An aspartate sat near the end of a helix, its negative charge right beside a hydrophobic leucine. Both belonged to the target, the TFIIS central domain of rat transcription elongation factor A protein 2.

Target: VRNKCREMLTLALQTDHDHVAVGVSCEHLSSQIEECIFLDVGNTDMKYKNRVRSRISNLKDAKNPGLRRNVLCGAITPQQIAVMTSEEMASDELKEIRKAMTKEAIREHQMARTGGT

Starting nanobody (VHH): QVQLQESGGGLVQAGGSLRLSCTTSGFTGSPFIISWFRQAPGEEREFVGRIRVLTGDIRYADSVKGRFTISRDNAKNTFYLQMNSLKTEDTAVYYCAAVFVGDRNAYWGQGTQVTVSS

This is the structural model for those sequences.
């Protein structure tokens, strides 16, 4: 079940060949997304399957190619896309999430420097 | 390098309580998800609960809901599993697992034994 979900996520990330110029392994990225979904849900029952189907559908969405492109380029991490709501994946909510993720990345960079002294 | 270490396991009588700790060390980012699993001998690993760290959203398995509570230290490097009203069915090795912001790996602890006697 988990391997099939990873394959389907890989294909979703490859929609419209958007992955080609980025040079990222879609197989590796899909595995990371699936792992986060599994740790969040805890099993492979209906809630897990619905989550995976939701991500596949949103990553393939021709009306919102920005979501897929942001995941491919790392602007949205596998951890983040794994737990986003449908509202957060929509265009207006995606703008708010990108702003929050940028702030968190800056904060984590500052923590890494401090923790590394 | 990220390390997860569980502690607080031991022997307890049914109806008793234990608090497990999951301490994170060696990582430069914030935890994103902390999950607890357990495994009894000869059985598959079973979900216990998880916290989405940024939102504080917590989910429990039905078998432990109302008896177990996940929380974190204000210092934010330790997560707790408070286990109350323990039953013999709760006997297992308990593991914590984590994913961190900006880290592509998932990390697992080595586990801590919990034994509930009647």
């Amino acid at each position: 079940v988990r391997n099939k979900c990873r394959e389907m996520l890989t294909l979703a990330l490859q929609t419209d060949h958007d992955h080609v110029a980025v040079g990222v392994s879609c197989e590796h990225l899909s595995s990371q997304i699936e792992e986060c979904i599994f740790l969040d849900v805890g099993n492979t029952d209906m809630k897990y399957k619905n989550r995976v189907r939701s991500r596949i559908s949103n990553l393939k969405d021709a009306k919102n190619p920005g979501l897929r492109r942001n995941v491919l380029c790392g602007a949205i991490t596998p951890q983040q896309i794994a737990v986003m709501t449908s509202e957060e994946m929509a265009s207006d909510e995606l703008k708010e999430i990108r702003k929050a993720m940028t702030k968190e990345a800056i904060r984590e960079h500052q923590m890494a420097r401090t923790g590394g002294t | 390098q990220v390390q997860l270490q569980e502690s607080g396991g031991g022997l307890v009588q049914a109806g008793g309580s234990l608090r497990l700790s999951c301490t994170t060390s060696g990582f430069t980012g914030s935890p994103f998800i902390i999950s607890w699993f357990r495994q009894a001998p000869g059985e598959e690993r079973e979900f216990v609960g998880r916290i989405r760290v940024l939102t504080g959203d917590i989910r429990y398995a039905d078998s432990v809901k109302g008896r177990f509570t996940i929380s974190r230290d204000n210092a934010k490097n330790t997560f707790y599993l408070q286990m109350n009203s323990l039953k013999t069915e709760d006997t297992a090795v308990y593991y914590c697992a984590a994913v961190f912001v900006g880290d592509r790996n998932a990390y697992w602890g080595q586990g801590t034994q919990v034994t509930v006697s009647s």

All structures and outcomes were computed, not measured, with each effect judged by comparing predicted interfaces. Numbering runs sequentially along each chain rather than by an antibody scheme, and every mutation was in the binder.

## Variant 1

The Thr55Val variant's predicted affinity for the target was roughly maintained. The mutation swapped a hydroxyl for a methyl in CDR2, but neither design docked reliably, so there were no contacts to compare. The starting design remained the incumbent, the best so far.

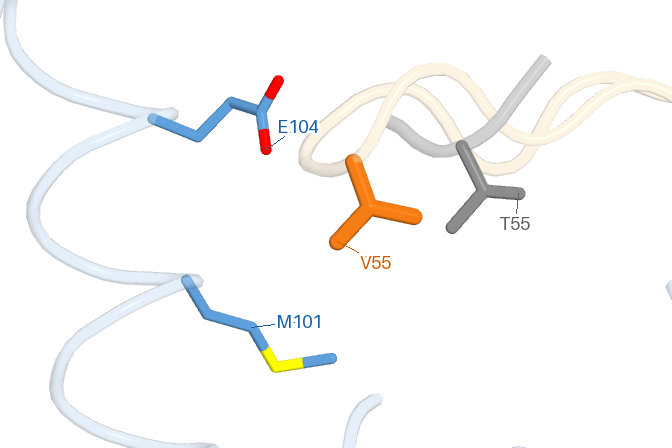
Thr55Val with target Met101 and Glu104, showing the old side chain in gray, the new in orange and target residues in blue. Dashes in these pictures mark polar contacts in a single prediction; the discussion ignores those that don't recur across predictions.

## Variant 2

Gly29Ser + Arg104Pro was set against the incumbent, and its modelled binding was about the same. Ser29 in CDR1 found no consistent partner, while Pro104 in CDR3 rested against target Pro78. That contact came without a net gain, and neither mutation was kept.

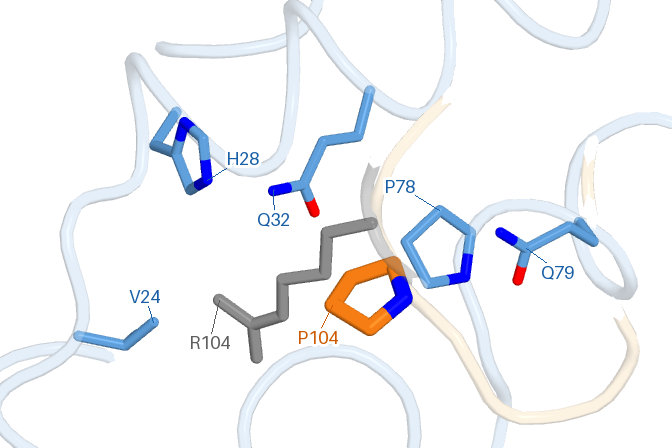
Arg104Pro with target Gln32, Pro78 and Gln79.

## Variant 3

Ser30Trp + Arg50His was predicted to be unfavorable. It added a bulky ring to CDR1 and removed a dependable positive charge from CDR2. With both complexes uncertain, contacts could not explain the loss.

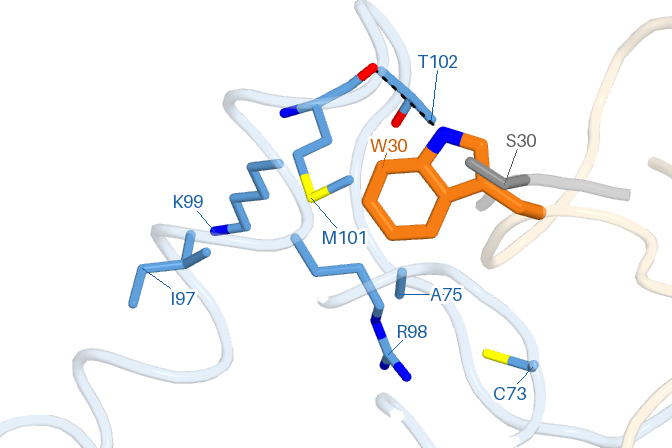
Ser30Trp with target Cys73, Arg98 and Met101, the old binder overlaid on the new pose.

## Variant 4

The computed affinity of Gly29Arg + Arg50Lys decreased. A flexible CDR1 glycine became large and charged, while the CDR2 position kept its charge on a shorter side chain. No dependable pose emerged to show which mattered.

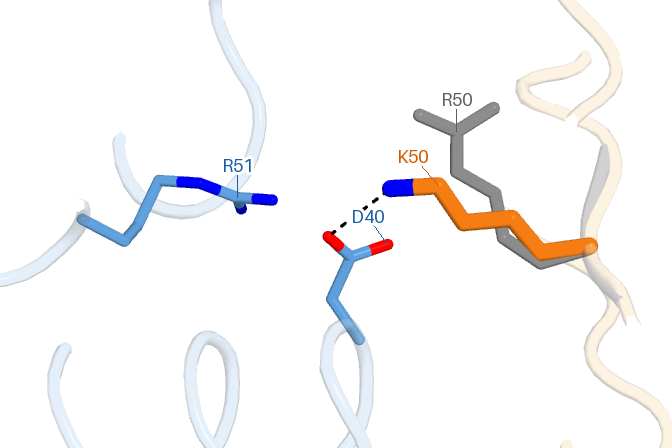
Arg50Lys with target Asp40 and Arg51, the old binder overlaid on the new pose.

## Variant 5

Compared with the incumbent, Thr28Leu + Ile33Lys showed inferior predicted binding. One CDR1 position became more hydrophobic, and another traded hydrocarbon for charge. The binder's placement stayed unresolved, as did the cause.

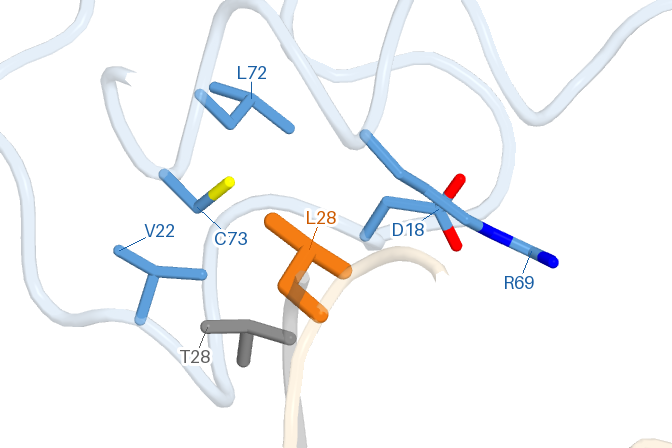
Thr28Leu with target Val22, Leu72 and Cys73, the old binder overlaid on the new pose.

## Variant 6

Val101Arg was computed to be slightly favorable. The new CDR3 arginine only grazed target Glu108. Opposite charges may have helped, though so faint a contact explained little. This variant became the incumbent.

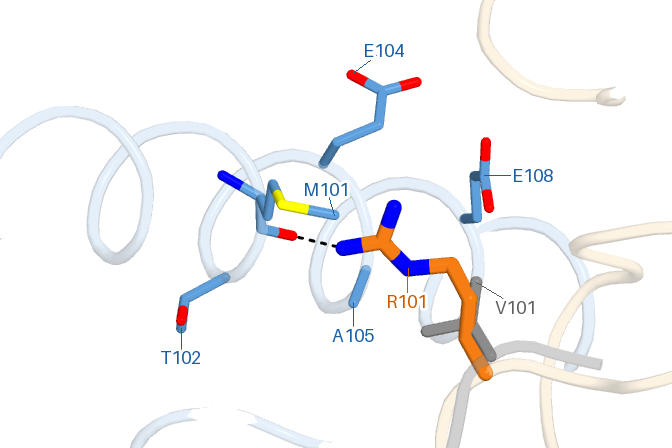
Val101Arg with target Glu104, Ala105 and Glu108.

## Variant 7

Predicted affinity fell with Arg52Asp + Val99Ile. In the new incumbent, Arg52 of CDR2 formed a salt bridge with target Asp40 and leaned on target Val83, despite the nearby positive charge of target Arg51. Val99 of CDR3 lay against target Cys36 and Gln79. The variant had no reliable pose. An aspartate facing Asp40 would plausibly be repelled, but the larger isoleucine could also have contributed.

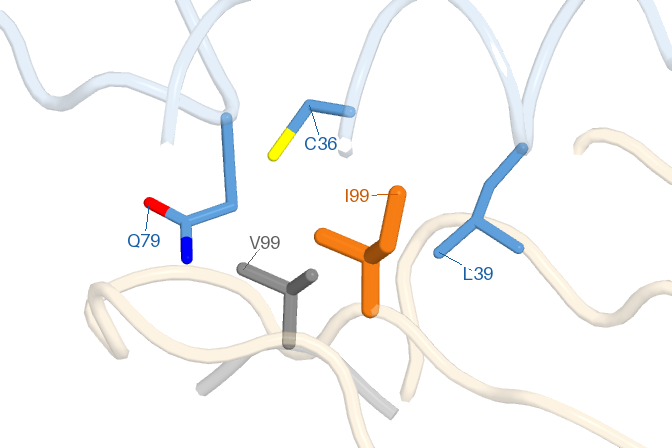
Val99Ile with target Cys36, Leu39 and Gln79.

## Variant 8

Set beside the incumbent, Arg50Asn + Ala106Gln was inferior in modelled binding. Arg50 had lain along target Asp40, pairing with its charge and hydrogen bonding to its backbone, while Ala106 in CDR3 had touched target Glu35. Docking became uncertain. A short, neutral asparagine could not supply the salt bridge, and glutamine may have crowded the alanine's spot.

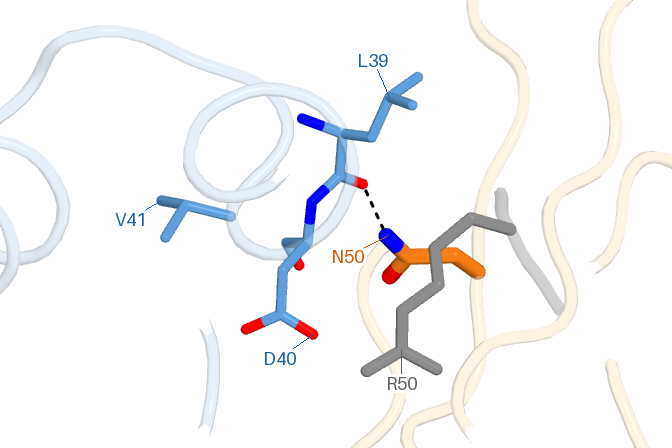
Arg50Asn with target Leu39, Asp40 and Val41.

## Variant 9

Arg50Met + Val99Lys came out unfavorable in the prediction, with no settled pose. Methionine kept much of the arginine's length but none of its charge toward target Asp40. Lysine put a charge where valine had fitted against target Cys36 and Gln79. Either could have been responsible.

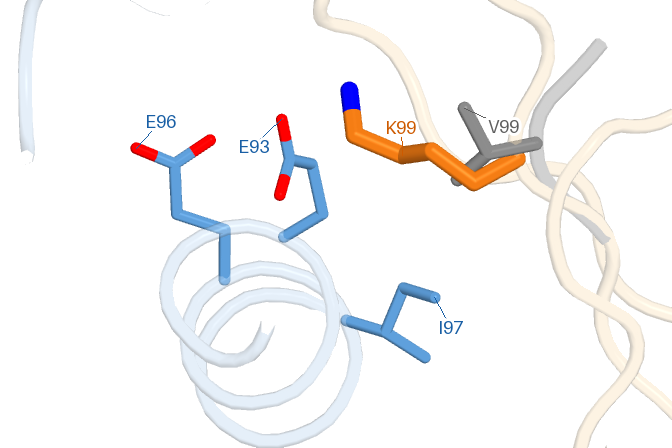
Val99Lys with target Glu93, Glu96 and Ile97, the old binder overlaid on the new pose.

## Variant 10

The Ile33Tyr variant's expected affinity decreased. Ile33 had nestled against target Leu39 and Asp40, and with tyrosine the binder could no longer be placed confidently. As a lone mutation, it suggested that this CDR1 position had little tolerance for a large, polar-tipped ring.

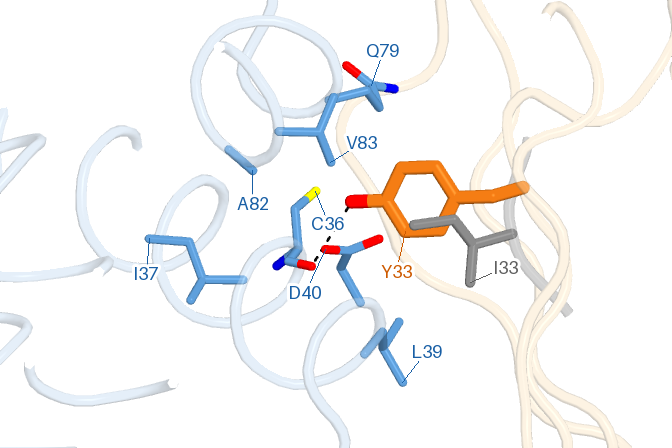
Ile33Tyr with target Leu39, Asp40 and Val83.

## Variant 11

Against the incumbent, Arg104Ser + Ala106Lys was predicted to bind less well. In CDR3, Arg104 had rested on target Gln32 and Ala106 on target Glu35. Lysine might in principle have paired with that glutamate, but no trustworthy pose supported this. As with glutamine earlier, size at position 106 was a possible problem, though never tested alone.

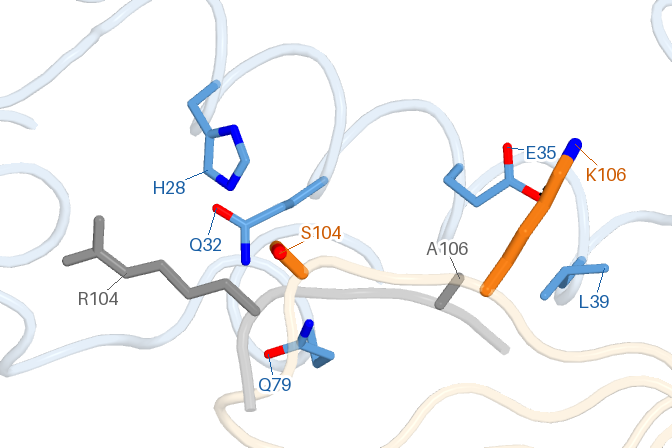
Arg104Ser + Ala106Lys with target Gln32, Glu35 and Leu39.

## Variant 12

Ile33Leu + Arg104Pro was favorable for predicted binding. Leu33 kept the contacts with target Leu39 and Asp40, using a differently branched side chain of the same size. Pro104 still met target Gln32 and also reached target Pro78.

The proline ring may have offered a compact nonpolar surface while stiffening CDR3. However, it had brought no net gain in variant 2, in a different background, so credit could not go to it alone. Both mutations entered the incumbent.

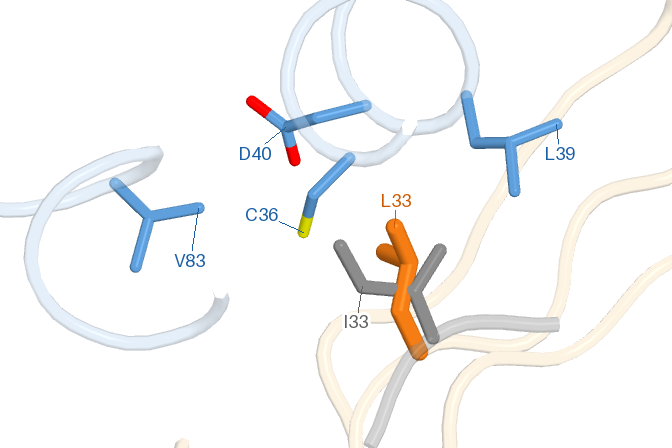
Ile33Leu with target Cys36, Leu39, Asp40 and Val83.

## Variant 13

With Arg50Val + Phe100Leu, computed affinity dropped sharply. Valine could reproduce neither the salt bridge nor the hydrogen bond from Arg50 to target Asp40, a likely reason the pose became uncertain. Phe100 in CDR3 had bonded to target Gln79 through its backbone, which leucine shares, although losing the ring might have reshaped the loop.

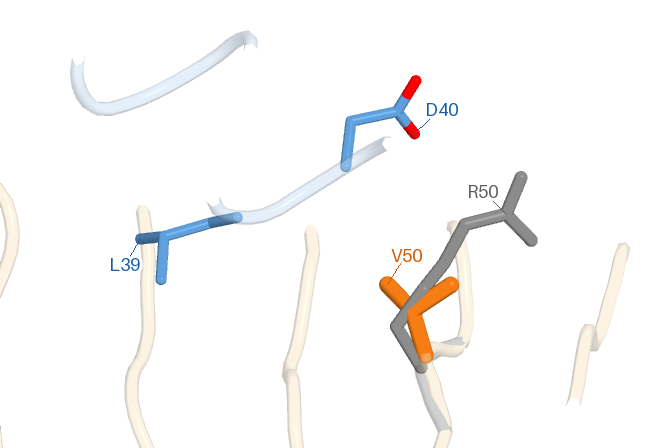
Arg50Val with target Leu39 and Asp40, the old binder overlaid on the new pose.

## Variant 14

Arg101Thr + Gly102Asp was compared with the incumbent, and its modelled binding was superior. Arg101 had only brushed target Gln79, whereas Thr101 made a backbone hydrogen bond to it. Asp102, like the glycine before it, hardly reached that glutamine. Because the new bond came from the main chain, the pair probably helped by adjusting the shape of CDR3. Both were carried forward.

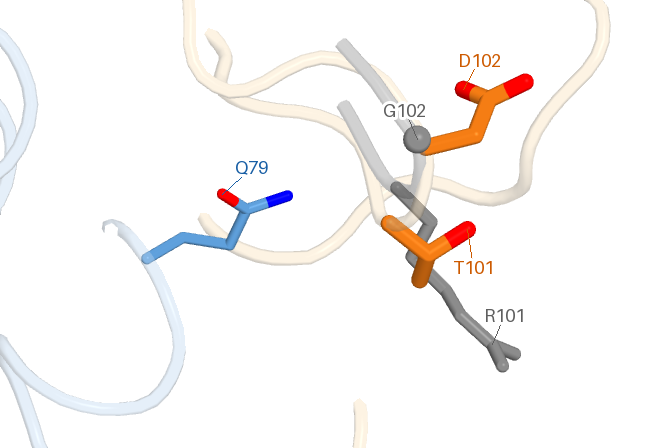
Arg101Thr + Gly102Asp with target Gln79.

## Variant 15

Arg50Lys had essentially no effect on predicted binding. Lysine kept the packing and salt bridge with target Asp40 but lost the hydrogen bond to its backbone. Elsewhere, binder Ser30 now touched target Ala105 and hydrogen bonded to its backbone, and binder Phe32 met target Cys36.

Positive charge thus seemed the main requirement at position 50, although the new contacts may have offset a loss. The decline in variant 4 may have reflected Gly29Arg or the earlier background. The incumbent kept its arginine.

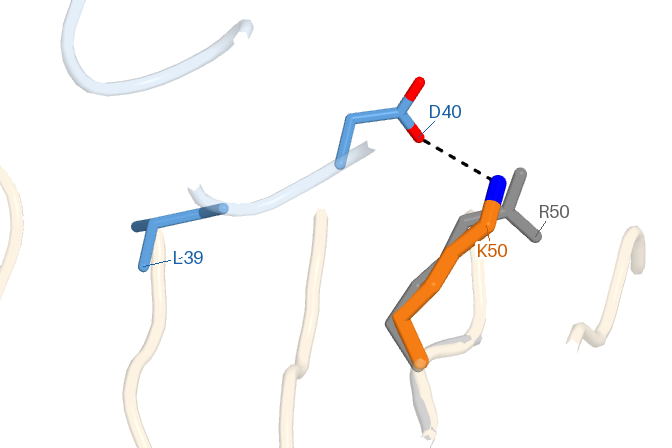
Arg50Lys with target Leu39 and Asp40, the old binder overlaid on the new pose.

## Variant 16

The predicted affinity of Arg52Phe + Ala106Tyr decreased greatly, and no convincing pose remained. Phenylalanine could not replace the salt bridge from Arg52 to target Asp40, and tyrosine added a large ring where alanine had met target Glu35. Lost charge and crowding were both plausible causes.

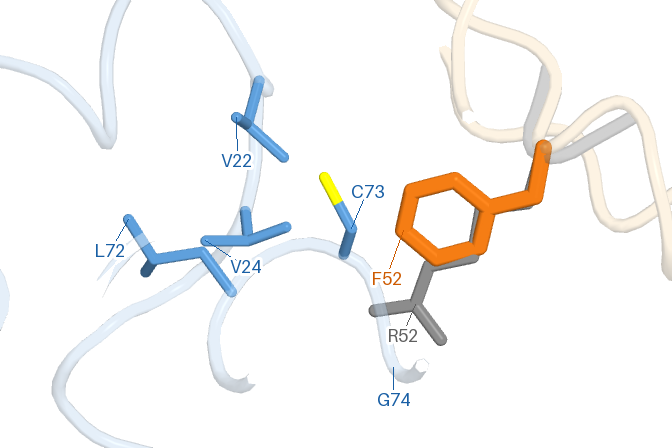
Arg52Phe with target Val22, Val24 and Leu72, the old binder overlaid on the new pose.

## The resulting design

Variant 14 was the best overall, differing from the start by Ile33Leu + Val101Thr + Gly102Asp + Arg104Pro. Its predicted binding was far better than the starting design's, and its interface was modelled with moderate confidence.

Final sequence: QVQLQESGGGLVQAGGSLRLSCTTSGFTGSPFLISWFRQAPGEEREFVGRIRVLTGDIRYADSVKGRFTISRDNAKNTFYLQMNSLKTEDTAVYYCAAVFTDDPNAYWGQGTQVTVSS

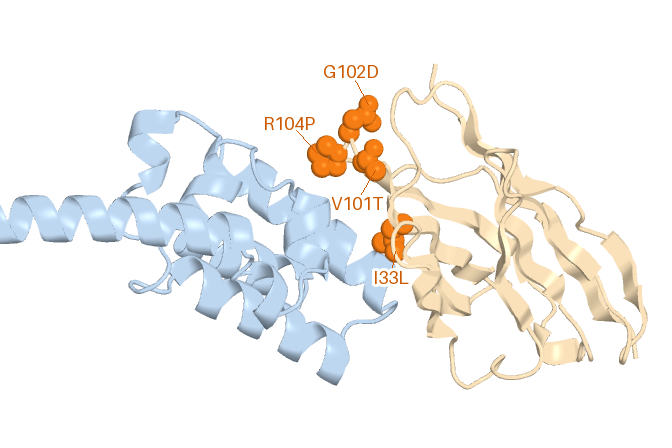
The final complex, with the target in pale blue, the binder in pale orange and side chains that differ from the start as orange spheres.

## What the predictions favored

The favored binder met target Asp40 with positive charge, from arginine or lysine at position 50 and arginine at 52. It surrounded target Leu39 with largely nonpolar surface from Leu33, Ala97 and the framework residues Phe37 and Trp108, while binder Ser35 hydrogen bonded to that leucine's backbone. Of this group only position 33 was varied, and a medium aliphatic side chain appeared to suit it.

In CDR3, the predictions favored a loop presenting the backbone of positions 100 and 101 to target Gln79, with valine at 99 alongside. Proline at 104 lay against target Gln32 and Pro78, and a small alanine at 106 against target Glu35.

The clearest thing to avoid was tyrosine at binder position 33. Designs also fared worse when they lost the positive charge at 50 or 52, put lysine at 33, or enlarged 99 or 106, though each of those warnings rested on paired mutations.